Student: A lone tryptophan sits in a loop at this site on our target, a YueH-like protein from Bacillales.

The target's sequence is: MEDSIIIEKQEKHSELEITPRIEKYIVEHFGDTRYIYVSYDIAVGKPMIVVTFEKDHKDITQSDFDTFITYIKETIELEHATVIVDYWLRDLTFNKKF

The starting 86-residue minibinder is: MSEFEEEIAEVVRKAVKKVLKLPEGMGLSELYPELKGVFKQLLKIAKEKGESPEAAVKVVKEVVKKYNNRNLRNLAALFIGFVLEQ

The two are predicted to dock like this:
């Protein structure tokens, strides 16, 4: 698990709280947990969430990704973020900024 | 391989040499300052060649994939984020 300790963040939005919640979401909603890593950090001017799956992880759909974005906005309560779900060594990537 | 792809790949290969000398497992916020200039150069090349930023992203991912290195995977993610913010 990648640890970023240099981020100025509210206790509610600390990396220590965000990363485990995202990992739990992935296990519960995307099934198979063959992911390389999950990163949360403030970069490129706002919070950035990166989820990288192994190439043979089950493909999520656009609907799966949209629901994940809603979870980030409404449950984690991030007002702004760049969110990337990527499949390592494949041309399958979902991303959104809000 | 096109001239565009080769030019992007050359820039990325130089960046790879720098990144491989960095501590492993850097956070995105620590890594980004090291790479921001590279990202500007990649987008400049894309604009000069009339190519999309996404075409540059594809080449970046192709170059870094063989190293199986977290900082380099994060280089690709940071570039995607950089493109989205432009």
């Amino acid at each position: 698990m990648e640890d970023s300790i240099i981020i100025e963040k509210q206790e509610k939005h600390s990396e220590l709280e965000i990363t485990p919640r995202i990992e739990k979401y992935i296990v519960e909603h995307f099934g198979d947990t063959r992911y390389i890593y999950v990163s949360y950090d403030i970069a490129v001017g706002k919070p950035m969430i990166v989820v990288t799956f192994e190439k043979d992880h089950k493909d999520i759909t656009q609907s799966d990704f949209d629901t994940f974005i809603t979870y980030i906005k409404e449950t984690i309560e991030l007002e702004h973020a760049t969110v990337i779900v990527d499949y390592w060594l494949r041309d399958l990537t979902f991303n959104k900024k809000f | 391989m096109s001239e565009f792809e080769e030019e992007i790949a050359e820039v990325v290969r130089k960046a790879v040499k720098k990144v491989l000398k960095l501590p492993e497992g850097m956070g995105l916020s620590e890594l980004y300052p090291e790479l921001k200039g590279v990202f500007k150069q990649l987008l400049k090349i894309a604009k000069e060649k009339g190519e999309s930023p996404e075409a540059a992203v594809k080449v970046v991912k192709e170059v870094v994939k063989k190293y199986n290195n977290r900082n380099l995977r994060n280089l690709a993610a940071l570039f995607i984020g950089f493109v989205l913010e432009q």

How do they meet?

Tutor: Binder helices 2, 3 and 4 lie against the target's strands and adjoining loops. All structures and binding effects here are computed predictions, not laboratory measurements.

Student: Is the design with Ser29 to Tyr and Glu85 to Thr worse at binding than the start?

Tutor: Yes, it is predicted to be far worse. Originally, Ser29 in helix 2 hydrogen-bonds to target Asp41, while Glu85 in helix 4 touches target Val44 and forms a salt bridge with Lys46. The variant cannot be placed reliably, and neither substitution can be blamed alone.

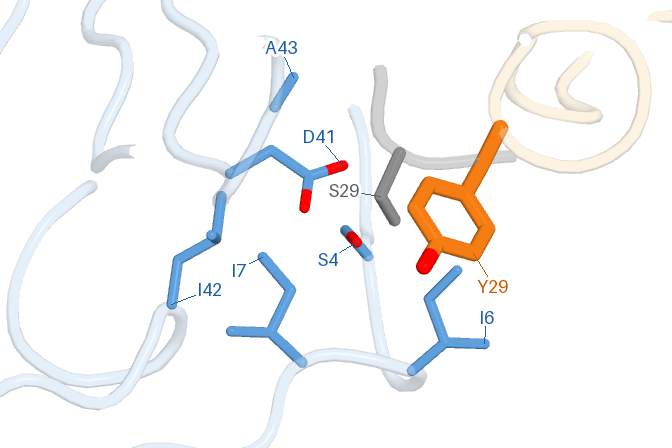
Ser29 to Tyr is overlaid on the earlier pose near target Asp41, Ile42 and Ala43, with the old side chain gray, the new orange and target residues blue. Throughout, dashed lines are the polar contacts of just the one model drawn; the text follows the consensus of the predictions, so the two can differ.

Student: What verdict would you give Ala76 to Tyr?

Tutor: Very favourable; predicted binding rises sharply, making this the current lead. Alanine has no stable contact from helix 4, whereas tyrosine rests against target Asp86 and hydrogen-bonds to Thr93. Binder Lys61 also gains contacts around the target's tryptophan, Trp88.

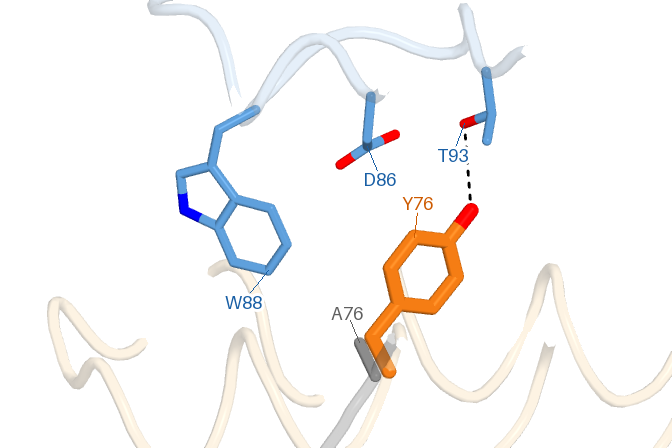
Ala76 to Tyr is shown with target Asp86, Trp88 and Thr93.

Student: Briefly, how does Leu28 to Ile change binding?

Tutor: It erodes modelled binding. Either residue, in helix 2, touches target Asp41 and makes a backbone hydrogen bond to it, so the contacts don't explain the drop.

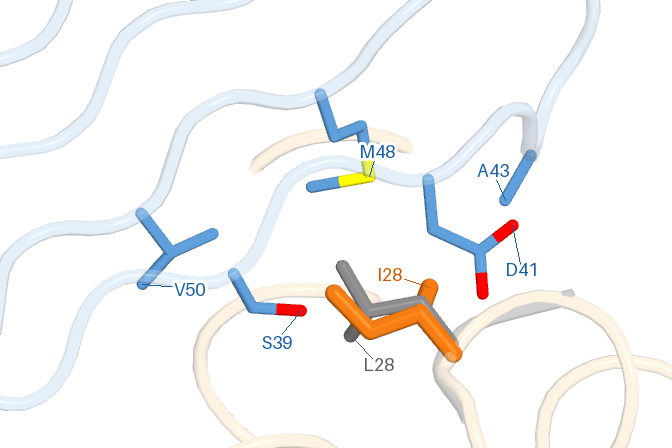
Leu28 to Ile is shown with target Ser39, Asp41 and Met48.

Student: Would Ile80 to Tyr make the binder better?

Tutor: Probably not; the prediction is worse. Tyrosine keeps this helix 4 position against target Ile84 and Asn95, bonds to Asn95 and reaches Thr93. However, binder Tyr76 loses target Asp86 and Thr93, suggesting that the two rings compete for room.

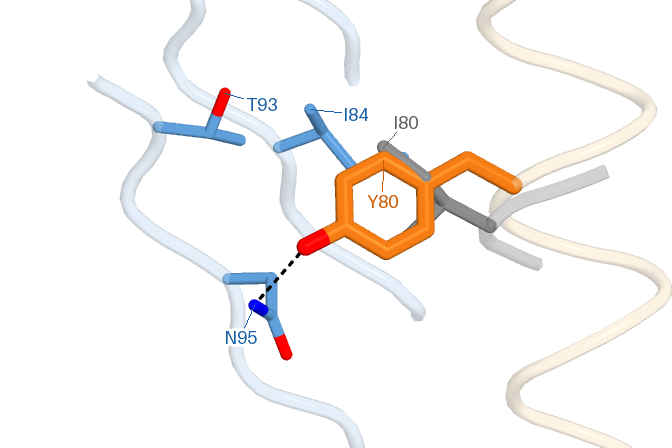
Ile80 to Tyr is shown with target Ile84, Thr93 and Asn95.

Student: With Leu28 to Val, does the binder hold on any differently?

Tutor: Yes, it is expected to hold far less well. Valine touches target Tyr37, Ser39 and Asp41, but its backbone bond to Asp41 disappears, as does binder Ser29's side-chain bond. Valine and isoleucine both branch close to the backbone, which may fit poorly here.

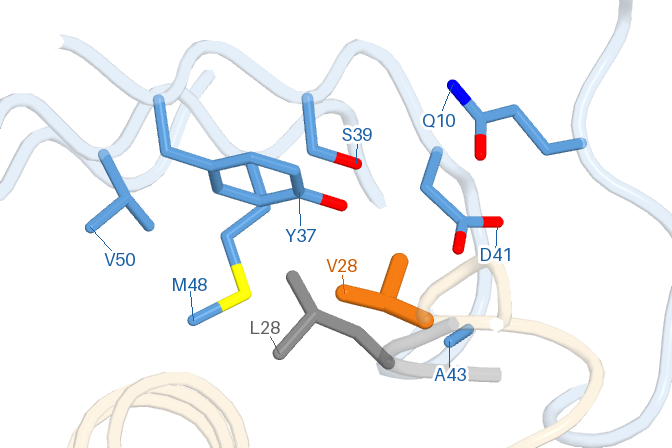
Leu28 to Val is shown with target Tyr37, Ser39 and Asp41.

Student: Is Ser29 to Lys with Leu84 to His worse than the current lead?

Tutor: Yes, it is computed to be worse. Lysine keeps the backbone bond to target Asp41 but loses serine's side-chain bond. In helix 4, histidine retains leucine's contacts with target Lys97 and trades packing against Asn95 for a hydrogen bond. Either substitution could be responsible.

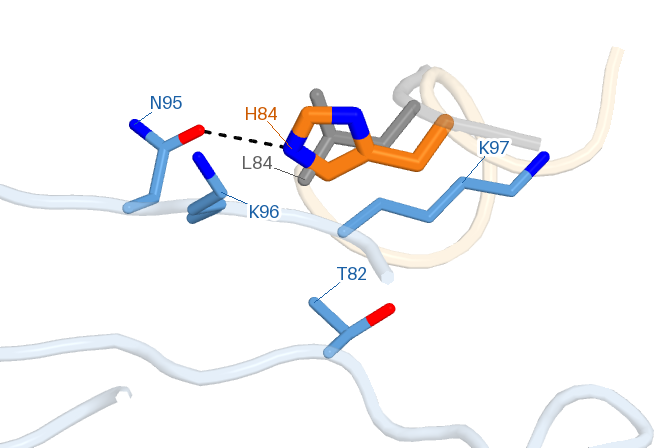
Leu84 to His is shown with target Asn95 and Lys97.

Student: What is your verdict on Ala77 to Leu with Ile80 to Ala?

Tutor: Very unfavourable; predicted binding falls steeply. In helix 4, Leu77 keeps target Val50 and adds Asp86, but Ala80 only grazes target Ile84 and loses Asn95. Removing that packing may be costly, though the two effects aren't separated.

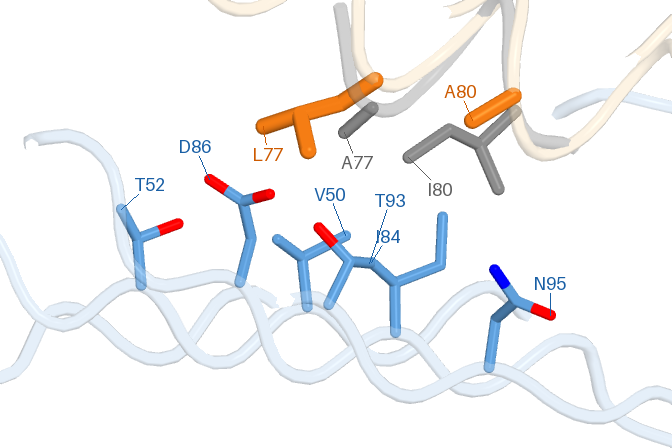
Ala77 to Leu and Ile80 to Ala are shown with target Val50, Ile84, Asp86 and Asn95.

Student: What does Ser29 to Ile do to binding?

Tutor: It greatly weakens predicted binding. Isoleucine lies against target Asp41 and Ile42, without serine's backbone and side-chain bonds to Asp41. That carboxylate seems to prefer a small hydroxyl partner, which also fits the tyrosine and lysine designs.

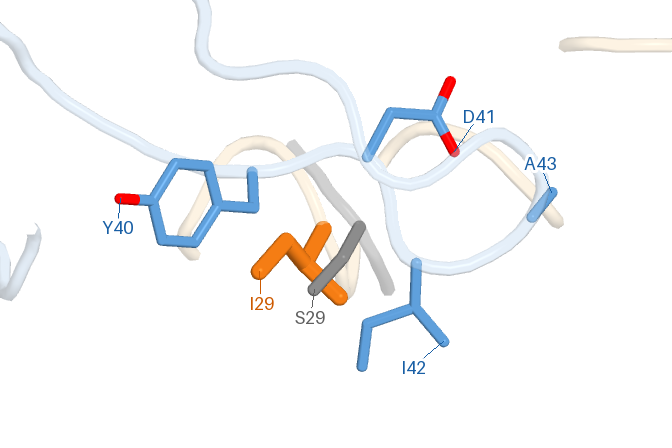
Ser29 to Ile is shown with target Asp41 and Ile42.

Student: Would Gly81 to Ala improve the binder?

Tutor: Probably, yes; predicted binding improves, and Ala81 joins Tyr76 in the current lead. Glycine scarcely reaches target Val44 and Met48, while alanine's methyl settles against both. It probably fills a small hydrophobic gap and may also steady helix 4.

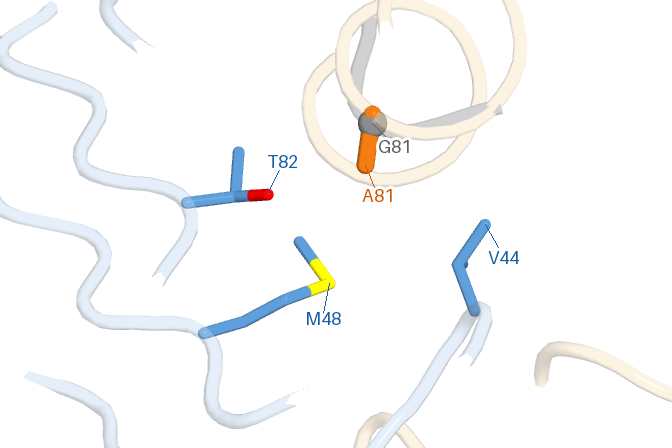
Gly81 to Ala is shown with target Val44, Met48 and Thr82.

Student: If we swap in Arg70 to Gly and Arg73 to Lys, does the hold change?

Tutor: Not really; it is modelled as about the same, so the current lead stays. In helix 4, glycine gives up arginine's contact with target Tyr37, while Lys73 keeps target Trp88 and adds a salt bridge to Glu54. Loss and gain may cancel.

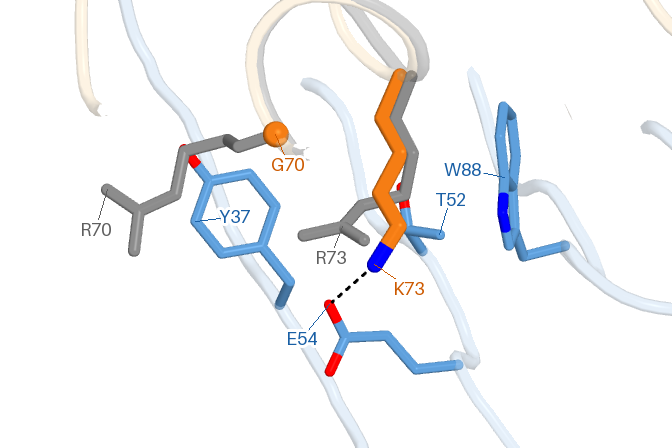
Arg70 to Gly and Arg73 to Lys are shown with target Tyr37, Glu54 and Trp88.

Student: Is Glu85 to Leu worse than the current lead?

Tutor: Yes, weaker binding is predicted. Leucine still touches target Val44 but cannot form the salt bridge to Lys46, so the negative charge appears useful.

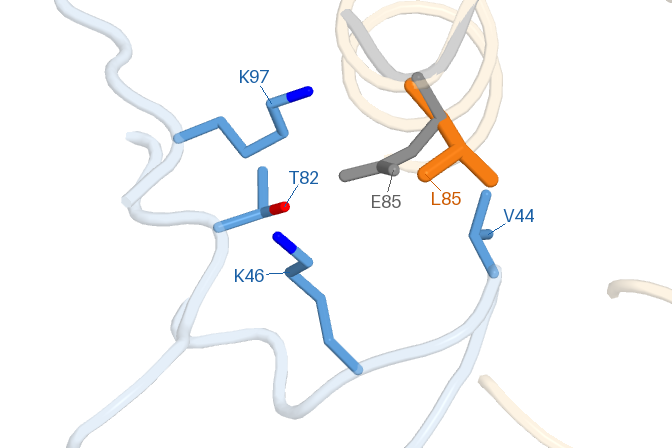
Glu85 to Leu is shown with target Val44, Lys46 and Lys97.

Student: How would you judge Leu78 to Ala?

Tutor: Very unfavourable; computed binding drops a long way. Leucine in helix 4 leans on target Met48, which alanine hardly reaches. Binder Leu28 also loses target Asp41 and Met48, so Leu78 may help position helix 2.

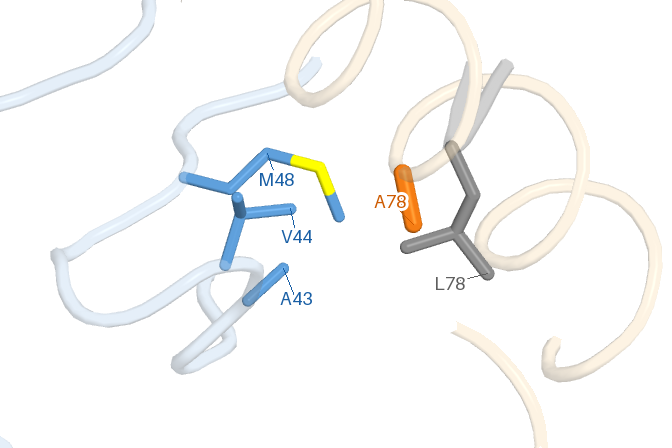
Leu78 to Ala is shown with target Ala43, Val44 and Met48.

Student: How does Lys61 to Leu change binding?

Tutor: It severely erodes predicted binding. From helix 3, lysine forms a salt bridge with target Asp86, bonds to the backbone of Tyr87 and Arg90, and lies along Trp88. Leucine merely brushes target Arg90 and Asp91. The charged amine probably anchors this loop.

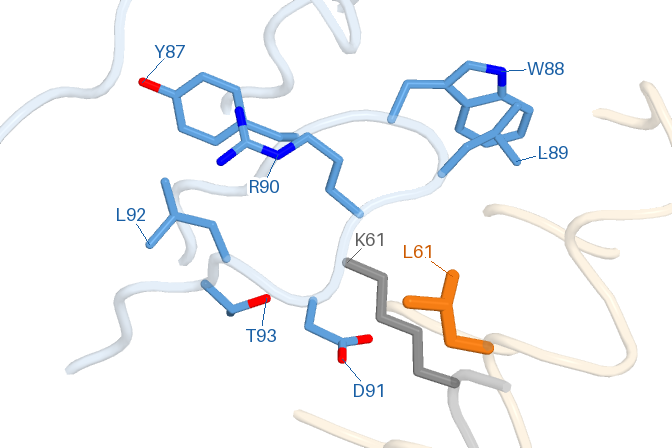
Lys61 to Leu is shown with target Tyr87, Trp88, Arg90 and Asp91.

Student: Would Tyr76 to Phe make the binder better?

Tutor: Probably not; the prediction is about unchanged, and tyrosine stays. Phenylalanine loses the bond to target Thr93 but keeps Asp86 and adds Trp88, so the hydroxyl looks dispensable.

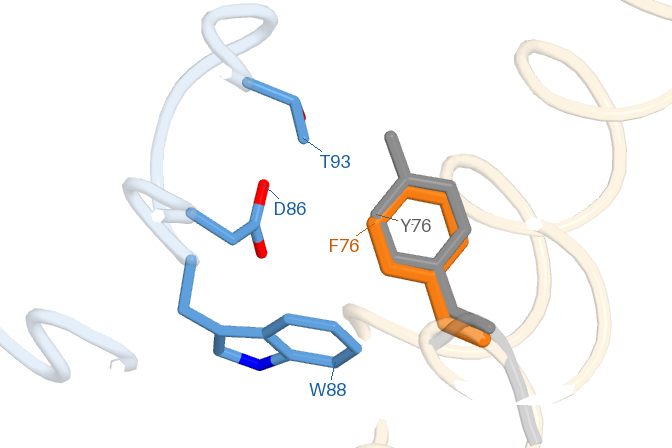
Tyr76 to Phe is shown with target Asp86, Trp88 and Thr93.

Student: With Tyr76 to His, does the binder hold on differently?

Tutor: Not really; the expected hold is similar, and tyrosine again stays. Histidine only skims target Asp86 and Thr93, so direct contacts don't explain the tolerance. Perhaps having a ring here matters more than its exact partners.

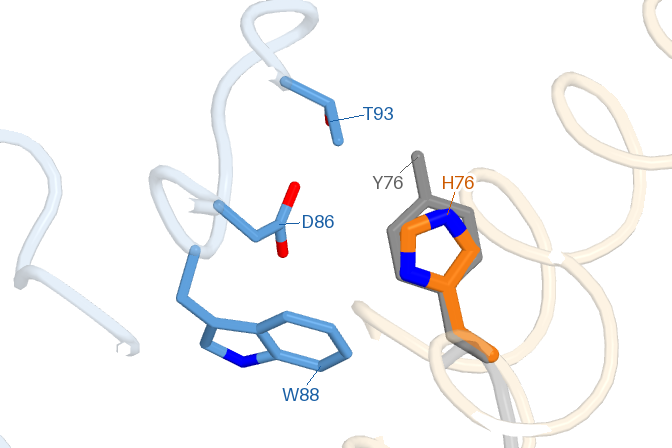
Tyr76 to His is shown with target Asp86, Trp88 and Thr93.

Student: Is Asn74 to Asp with Ala77 to Tyr worse than the current lead?

Tutor: No, it is predicted to be better, and both helix 4 substitutions are kept. Asn74 has only a glancing contact with target Tyr37, and aspartate has no stable partner. Tyr77 extends alanine's contact with target Val50 to Thr52, Ile84 and Asp86, hydrogen-bonding to Thr52 and Asp86. Binder Arg73 also gains a salt bridge to target Glu54, though binder Tyr76 leaves target Asp86. A hydroxyl-tipped ring plausibly suits this partly polar patch, but neither substitution is tested alone.

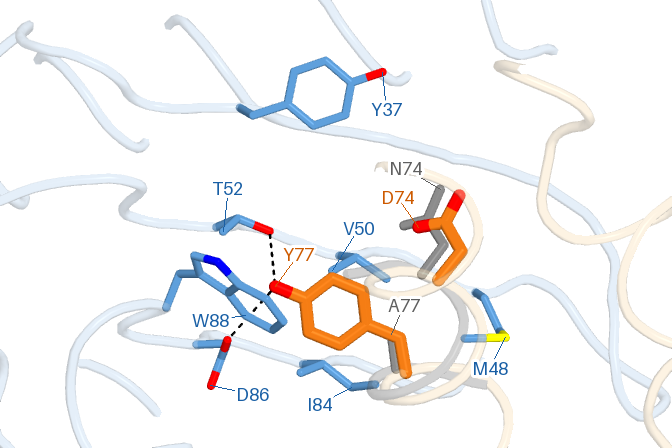
Asn74 to Asp and Ala77 to Tyr are shown with target Tyr37, Val50, Thr52, Ile84 and Asp86.

Student: Which design is best overall?

Tutor: The one combining Asn74 to Asp, Ala76 to Tyr, Ala77 to Tyr and Gly81 to Ala, which is predicted to bind far better than the start.

Its sequence is: MSEFEEEIAEVVRKAVKKVLKLPEGMGLSELYPELKGVFKQLLKIAKEKGESPEAAVKVVKEVVKKYNNRNLRDLYYLFIAFVLEQ

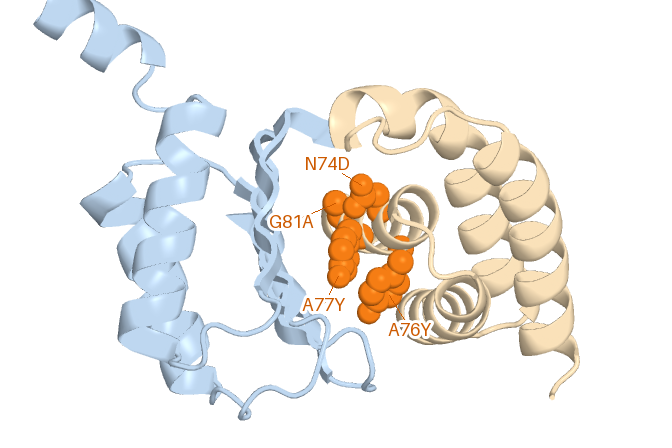
The final complex shows the target in pale blue and the binder in pale orange, with side chains that differ from the start as orange spheres.

Student: So what does this target want from a binder?

Tutor: The predictions favor polar anchors around a hydrophobic middle. The anchors are binder Ser29's small hydroxyl at target Asp41, binder Lys61's positive charge at target Asp86 and the Trp88 loop, and binder Glu85's negative charge at target Lys46.

For packing, they favor leucine at binder positions 28 and 78 beside target Met48, isoleucine at 80 against target Ile84, and alanine at 81 against target Val44 and Met48. Binder position 76 does comparably with tyrosine, phenylalanine or histidine, and Tyr77 is favored at least alongside Asp74.

They argue against making the anchors hydrophobic, putting isoleucine or valine at binder position 28, shrinking Leu78, or enlarging Ile80 to tyrosine. Extra contacts seem to help little when they displace existing hydrogen bonds.